Biochemist: An arginine on the target, a bacterial Nif11 domain-containing protein, meets a glutamate, a tyrosine and a phenylalanine of our helical minibinder. These are the starting sequences.

Target: MFMSKASVIDFFRACHSDTKLLEKFEQKNLPEVIFHAKSLGYSFNGEELAEVIGGMETQIITERMGEAIGANSSLWRKMWGKSRLHYVVEELFQAFSEAELKQFLN

Binder: MDYEKIAIYLLKKYFKEILYYLKKIKKAADDDDDEEIEYYYEEIRFYISAMRAVLRLFIKKSQ

Computed backbone of the complex, before any changes:
């Protein structure tokens, strides 16, 4: 089964529901995330990952604009002790219902 | 809704990341660190792809 953007969302869902999995991947750089996610059955490339993340962030700003603009721009950097993956899973992905997540598959 | 303002904000945010990694590539190249060069290059490609997603959504919402 070859699922691209759906695999990105499946991966974020797994990380959201499994704290140990998220912690394991937070320590990985971008190529390592892609390589090891594929080993677990989540097949996606860097473009697919980036497109889902960019789409989610655009949609969050569009729908929940206000105090959020600028507030999260540096949260995914490790200088605050949080990884980009943590920000993506806990701030972006978790904000969408399953119905809303479908918009990012196209 | 001001979709142009949102798109501009995110494009600026992602472009700042590209500039940050460009400086990192410069230093890695000066140090002949090919592994870091490749890593930073992949981060730049990531943000370029994210910018394309912003533009696609902006165009879609503007129609």
């Amino acid at each position: 089964m070859f699922m691209s953007k759906a695999s990105v969302i499946d991966f974020f869902r797994a990380c959201h529901s499994d704290t140990k999995l998220l912690e394991k991947f937070e320590q990985k750089n971008l190529p390592e995330v892609i390589f090891h996610a594929k080993s677990l059955g989540y097949s996606f490339n860097g473009e697919e990952l980036a497109e889902v993340i960019g789409g989610m962030e655009t949609q969050i700003i569009t729908e929940r604009m206000g105090e959020a603009i600028g507030a999260n721009s540096s949260l995914w950097r490790k200088m605050w002790g949080k990884s980009r993956l943590h920000y993506v899973v806990e701030e972006l992905f978790q904000a969408f219902s399953e119905a809303e997540l479908k918009q990012f598959l196209n | 809704m001001d979709y142009e303002k949102i798109a501009i904000y995110l494009l600026k945010k992602y472009f700042k990341e590209i500039l940050y990694y460009l400086k990192k590539i410069k230093k890695a190249a000066d140090d002949d660190d090919d592994e870091e060069i490749e890593y930073y290059y992949e981060e730049i490609r990531f943000y370029i792809s994210a910018m394309r997603a912003v533009l696609r959504l902006f165009i879609k919402k503007s129609q």

How should I read the trials?

Structural biologist: Every structure and every effect on binding we discuss is predicted by computation, not measured. Each trial is compared with the baseline, the best design so far.

Biochemist: Begin with A53T in the binder's second helix, where the alanine lies against the target's E51 and G54.

Structural biologist: It scores above the starting design and becomes the baseline. The threonine keeps the E51 contact and loses the one with G54. A slightly larger, partly polar side chain may suit a spot beside a glutamate, but the contacts don't explain the gain.

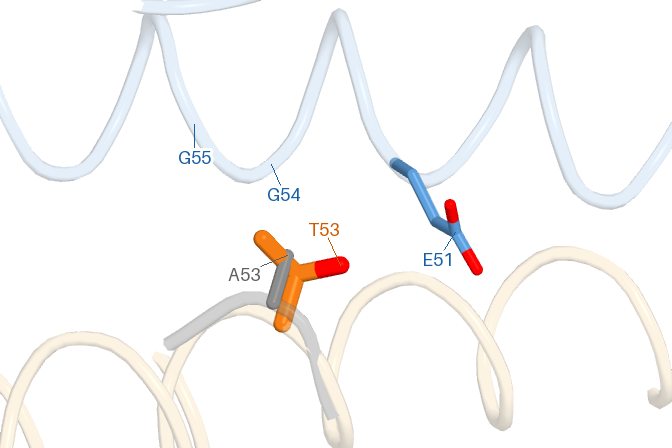
A53T near the target's E51, G54 and G55, with the old side chain in gray, the new in orange and target residues in blue. Dashes in these pictures mark polar contacts in a single prediction; only those that persist from model to model count as bonds in the text.

Biochemist: One turn along, the binder's L57 rests on the target's T58. What does L57I do?

Structural biologist: It scores about level with the baseline, so leucine stays. Isoleucine also reaches T58, which suggests that this contact is indifferent to where the side chain branches.

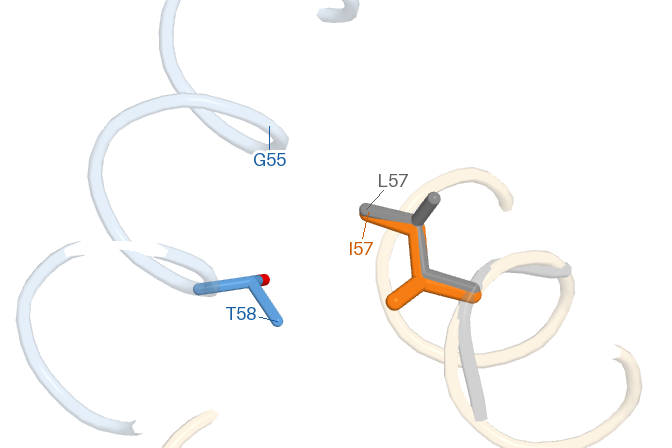
L57I with the target's G55 and T58.

Biochemist: Y14K and A50K come together. In the binder's first helix, Y14 lies against the target's E57 and hydrogen-bonds to it, while the binder's A50, in the second, grazes the target's own A50.

Structural biologist: The pair is strongly disfavored by the calculation, and no reliable bound arrangement emerges. Lysine could in principle pair with E57, but it lacks tyrosine's ring and hydroxyl, and a long charged chain may crowd position 50. Either substitution could be responsible.

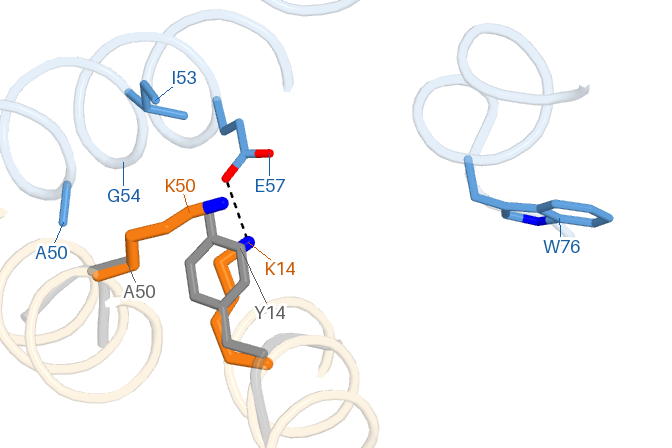
A50K and Y14K with the target's A50, I53, G54, E57 and W76.

Biochemist: And E17A? That first-helix glutamate only brushes the target's W76.

Structural biologist: The result is essentially unchanged, and the baseline stands. Alanine makes no lasting contact with the target, so the glutamate probably contributes little here.

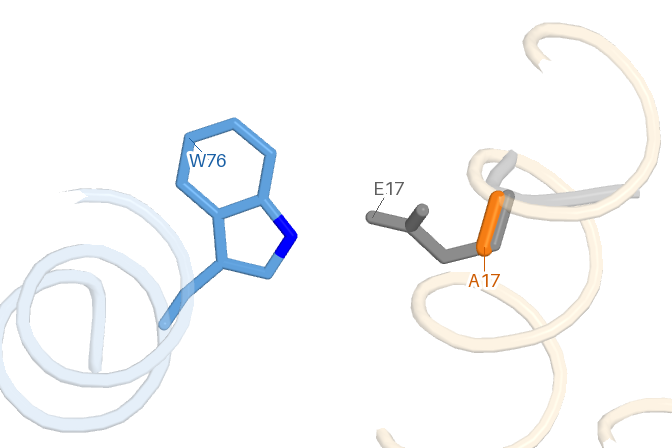
E17A with the target's W76.

Biochemist: What about Y14F alone? It keeps the ring that lies on the target's E57 but removes the hydroxyl.

Structural biologist: That scores far below the baseline, and the binder can't be placed with confidence. Since the residues differ only by that hydroxyl, the likely cause is the lost hydrogen bond, which may leave E57's carboxylate beside a nonpolar ring without a partner.

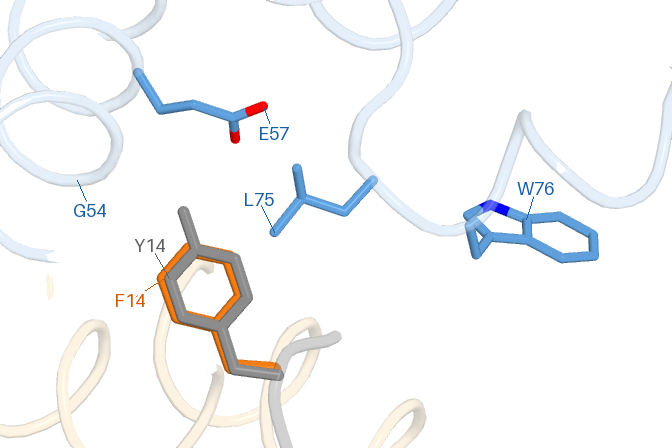
Y14F with the target's G54, E57, L75 and W76.

Biochemist: Now Y14K with Y47K. Y14 has its bond to E57, and Y47, in the binder's second helix, leans on the target's W76 and hydrogen-bonds to its R84.

Structural biologist: The calculation disfavors this heavily and gives no dependable complex. A lysine at 47 would bring positive charge near R84, which could be repulsive. But changing Y14 can cause a drop this large by itself, so we can't tell what Y47K costs.

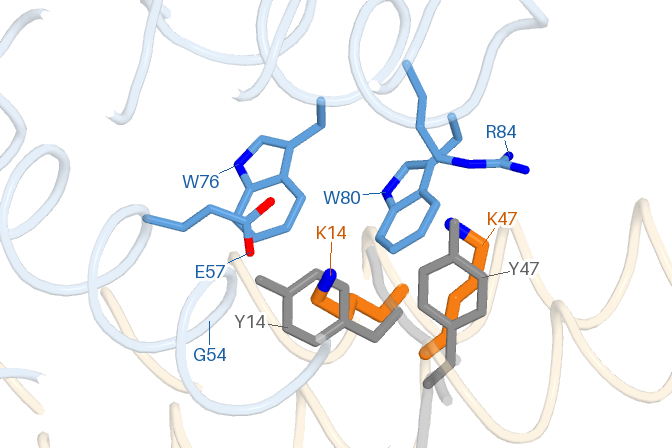
Y14K and Y47K with the target's G54, E57, W76, W80 and R84.

Biochemist: The binder's E43, also in the second helix, forms a salt bridge with R84 and touches the target's L30. How does E43A fare?

Structural biologist: It scores far below the baseline, with no trustworthy placement on the target. Alanine has neither the charge to pair with the arginine nor much reach toward the leucine, and both losses may matter.

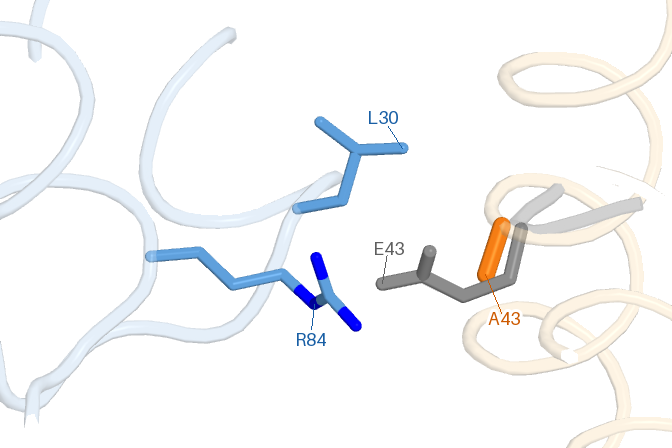
E43A with the target's L30 and R84.

Biochemist: Suppose that same glutamate, between L30 and R84, is replaced by something larger, as in E43Y?

Structural biologist: It is disfavored too, though less severely. Tyrosine sits against L30 and hydrogen-bonds to its backbone, while R84 pairs with the binder's E17 instead. Taken with the alanine result, this suggests that reaching L30 preserves part of the fit, but that an acid at 43 serves this site better. Glutamate stays.

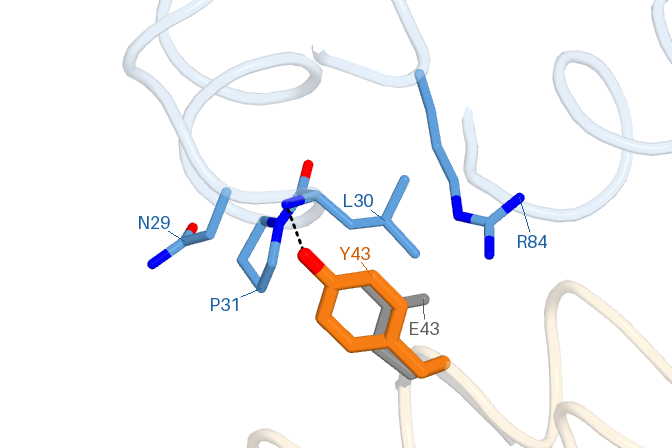
E43Y with the target's N29, L30, P31 and R84.

Biochemist: Further along that helix, the binder's S49 lies against the target's E47. What happens with S49N?

Structural biologist: Asparagine scores below serine and is dropped. It still touches E47, so the contacts offer no clear reason. Its bulkier amide may fit less comfortably, and asparagine is generally a poor helix former.

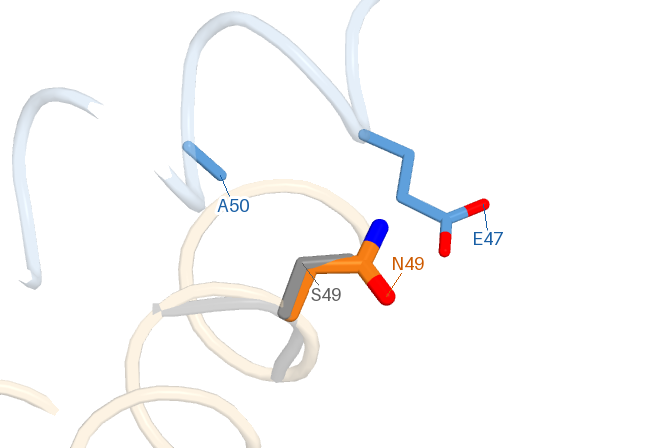
S49N with the target's E47 and A50.

Biochemist: Take F46L. This phenylalanine in the binder's second helix nestles among the target's L30, L49, A50 and I53.

Structural biologist: The calculation disfavors it by a wide margin, and the binding mode becomes uncertain. Those target residues form a hydrophobic patch. Leucine is nonpolar too, but it is shorter and lacks the flat ring, so it probably can't cover the same surface.

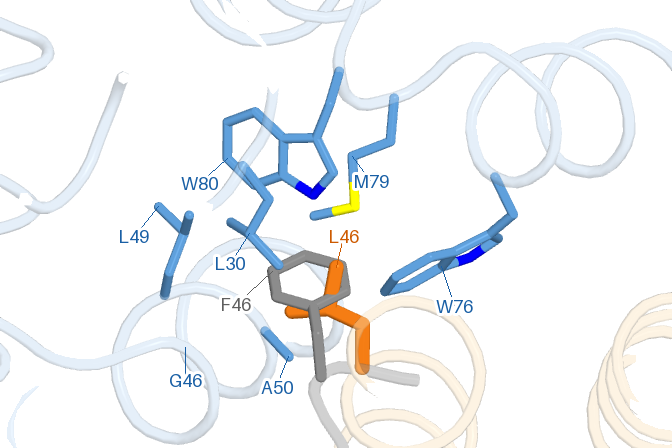
F46L with the target's L30, G46, L49, A50, W76, M79 and W80.

Biochemist: I6L and Y14W both change the first helix. The binder's I6 touches the target's I61, T62 and I69, and Y14 is the partner of E57.

Structural biologist: Together they score far below the baseline, without a credible bound structure. Tryptophan can donate a hydrogen bond, but from a larger ring with different geometry, so it may not replace tyrosine's hydroxyl. That fits the other substitutions at 14, though the effect of I6L remains unknown.

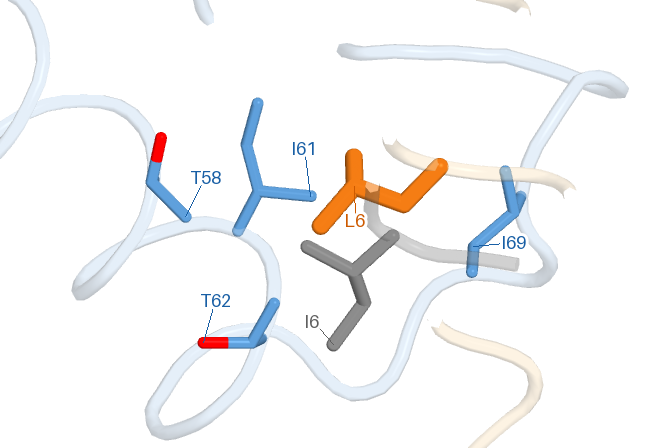
I6L with the target's T58, I61, T62 and I69.

Biochemist: Between those positions, the binder's L10 fits against the target's E57, T58 and I61. What does L10F give?

Structural biologist: A result far below the baseline, and no convincing complex. The leucine lies close along a target helix, where a rigid ring may be too bulky or the wrong shape, even though it is hydrophobic.

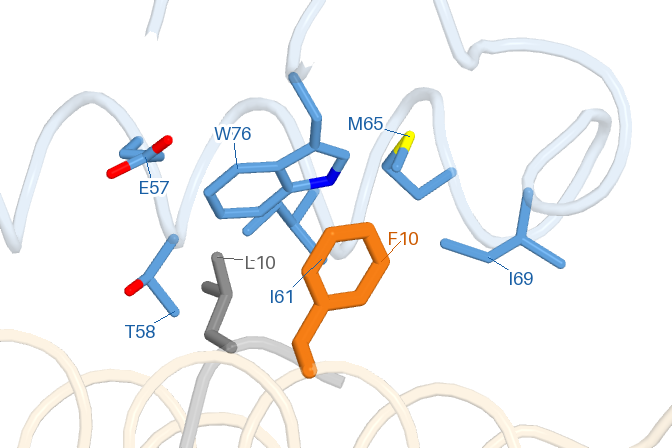
L10F with the target's E57, T58, I61, M65, I69 and W76.

Biochemist: How about E17W, which puts a large ring where the binder's glutamate skims the target's W76?

Structural biologist: It is neither favored nor disfavored, and glutamate stays. The tryptophan makes only glancing contact with the target's M79. With small, acidic and aromatic residues all faring alike, position 17 looks peripheral.

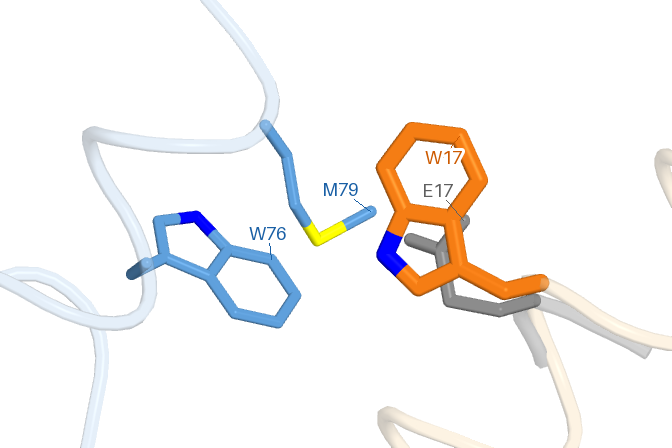
E17W with the target's W76 and M79.

Biochemist: Consider M1N with E42M. In the baseline, the binder's M1 sits in the terminal loop without a persistent target contact, and its E42, in the second helix, touches the target's P31.

Structural biologist: This pair is favored by the calculation, and both substitutions join A53T in the baseline. N1 stays clear of the target, while M42 lies against L30 as well as P31. A flexible nonpolar chain plausibly suits leucine and proline better than a carboxylate does, but neither substitution is tried alone, so the credit can't be assigned.

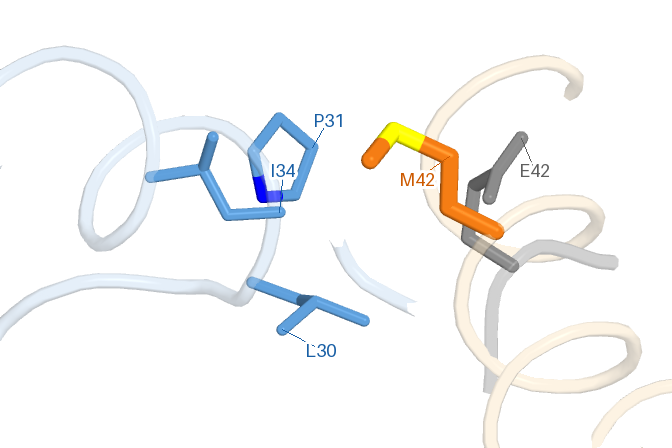
E42M with the target's L30, P31 and I34.

Biochemist: In that baseline, the binder's I6 contacts the target's I61, T62 and M65. What is the verdict on I6H?

Structural biologist: It scores above the baseline and is carried forward. Histidine keeps I61 and T62, touches G66 instead of M65, and hydrogen-bonds to the backbone of I61. The binder's Y9 also gains a contact with the target's G70. Backbone carbonyls near the end of a helix often lack partners, so a ring that can both pack and donate a hydrogen bond probably suits this spot.

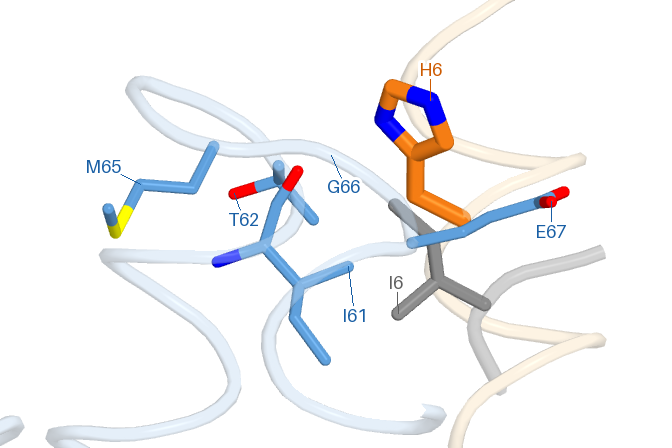
I6H with the target's I61, T62, M65, G66 and E67.

Biochemist: And L10H, one turn away, where the binder's leucine meets the target's E57, T58 and I61?

Structural biologist: That is sharply disfavored, and the prediction no longer settles on a bound position. Histidine and phenylalanine differ in polarity, yet both fare badly here, which points to a space shaped for a branched aliphatic chain rather than a flat ring.

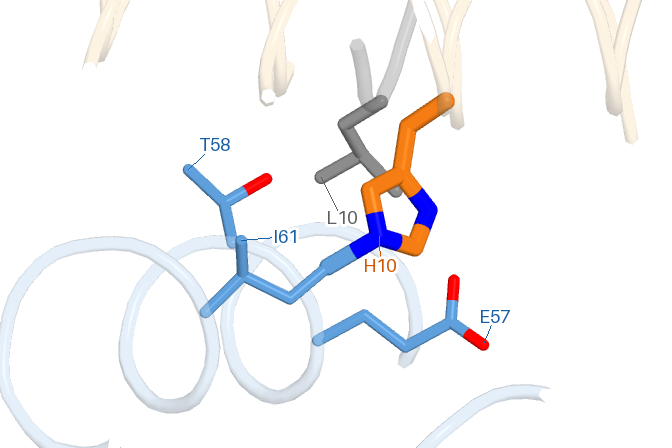
L10H with the target's E57, T58 and I61.

Biochemist: Which design comes out best overall?

Structural biologist: The one carrying M1N, I6H, E42M and A53T. It scores far above the starting design, and its interface is predicted with confidence.

Final binder: NDYEKHAIYLLKKYFKEILYYLKKIKKAADDDDDEEIEYYYMEIRFYISAMRTVLRLFIKKSQ

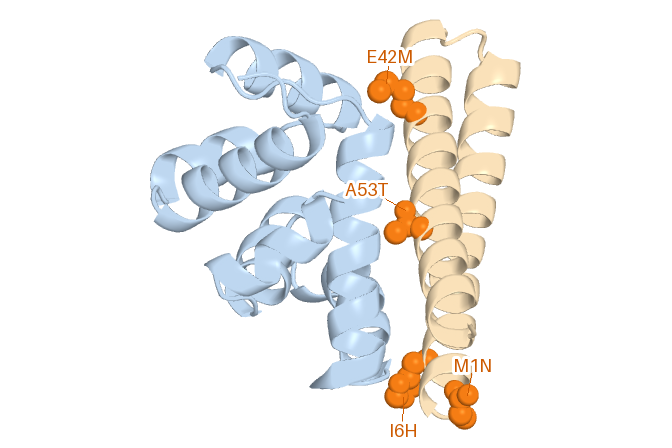
The final complex, with the target in pale blue, the binder in pale orange and side chains that differ from the start as orange spheres.

Biochemist: So what does this target want from a binder?

Structural biologist: The predictions favor a mix of close packing and well-placed polar groups on both helices. On the binder's first helix, that means tyrosine at 14 to hydrogen-bond with the target's E57, leucine at 10 against E57, T58 and I61, and histidine at 6 to reach the backbone of I61. On the second, they favor phenylalanine at 46 on the hydrophobic patch around the target's L30, L49 and I53, and glutamate at 43 to pair with R84. The binder's Y47 also bonds to that arginine, though its contribution is never isolated.

Threonine is preferred to alanine at 53, and methionine at 42 is favored in company with asparagine at 1. Position 17 looks tolerant, and 57 accepts leucine or isoleucine. The predictions argue against rings at 10, losing the hydroxyl at 14, removing the acid at 43, shrinking 46 to leucine and placing asparagine at 49.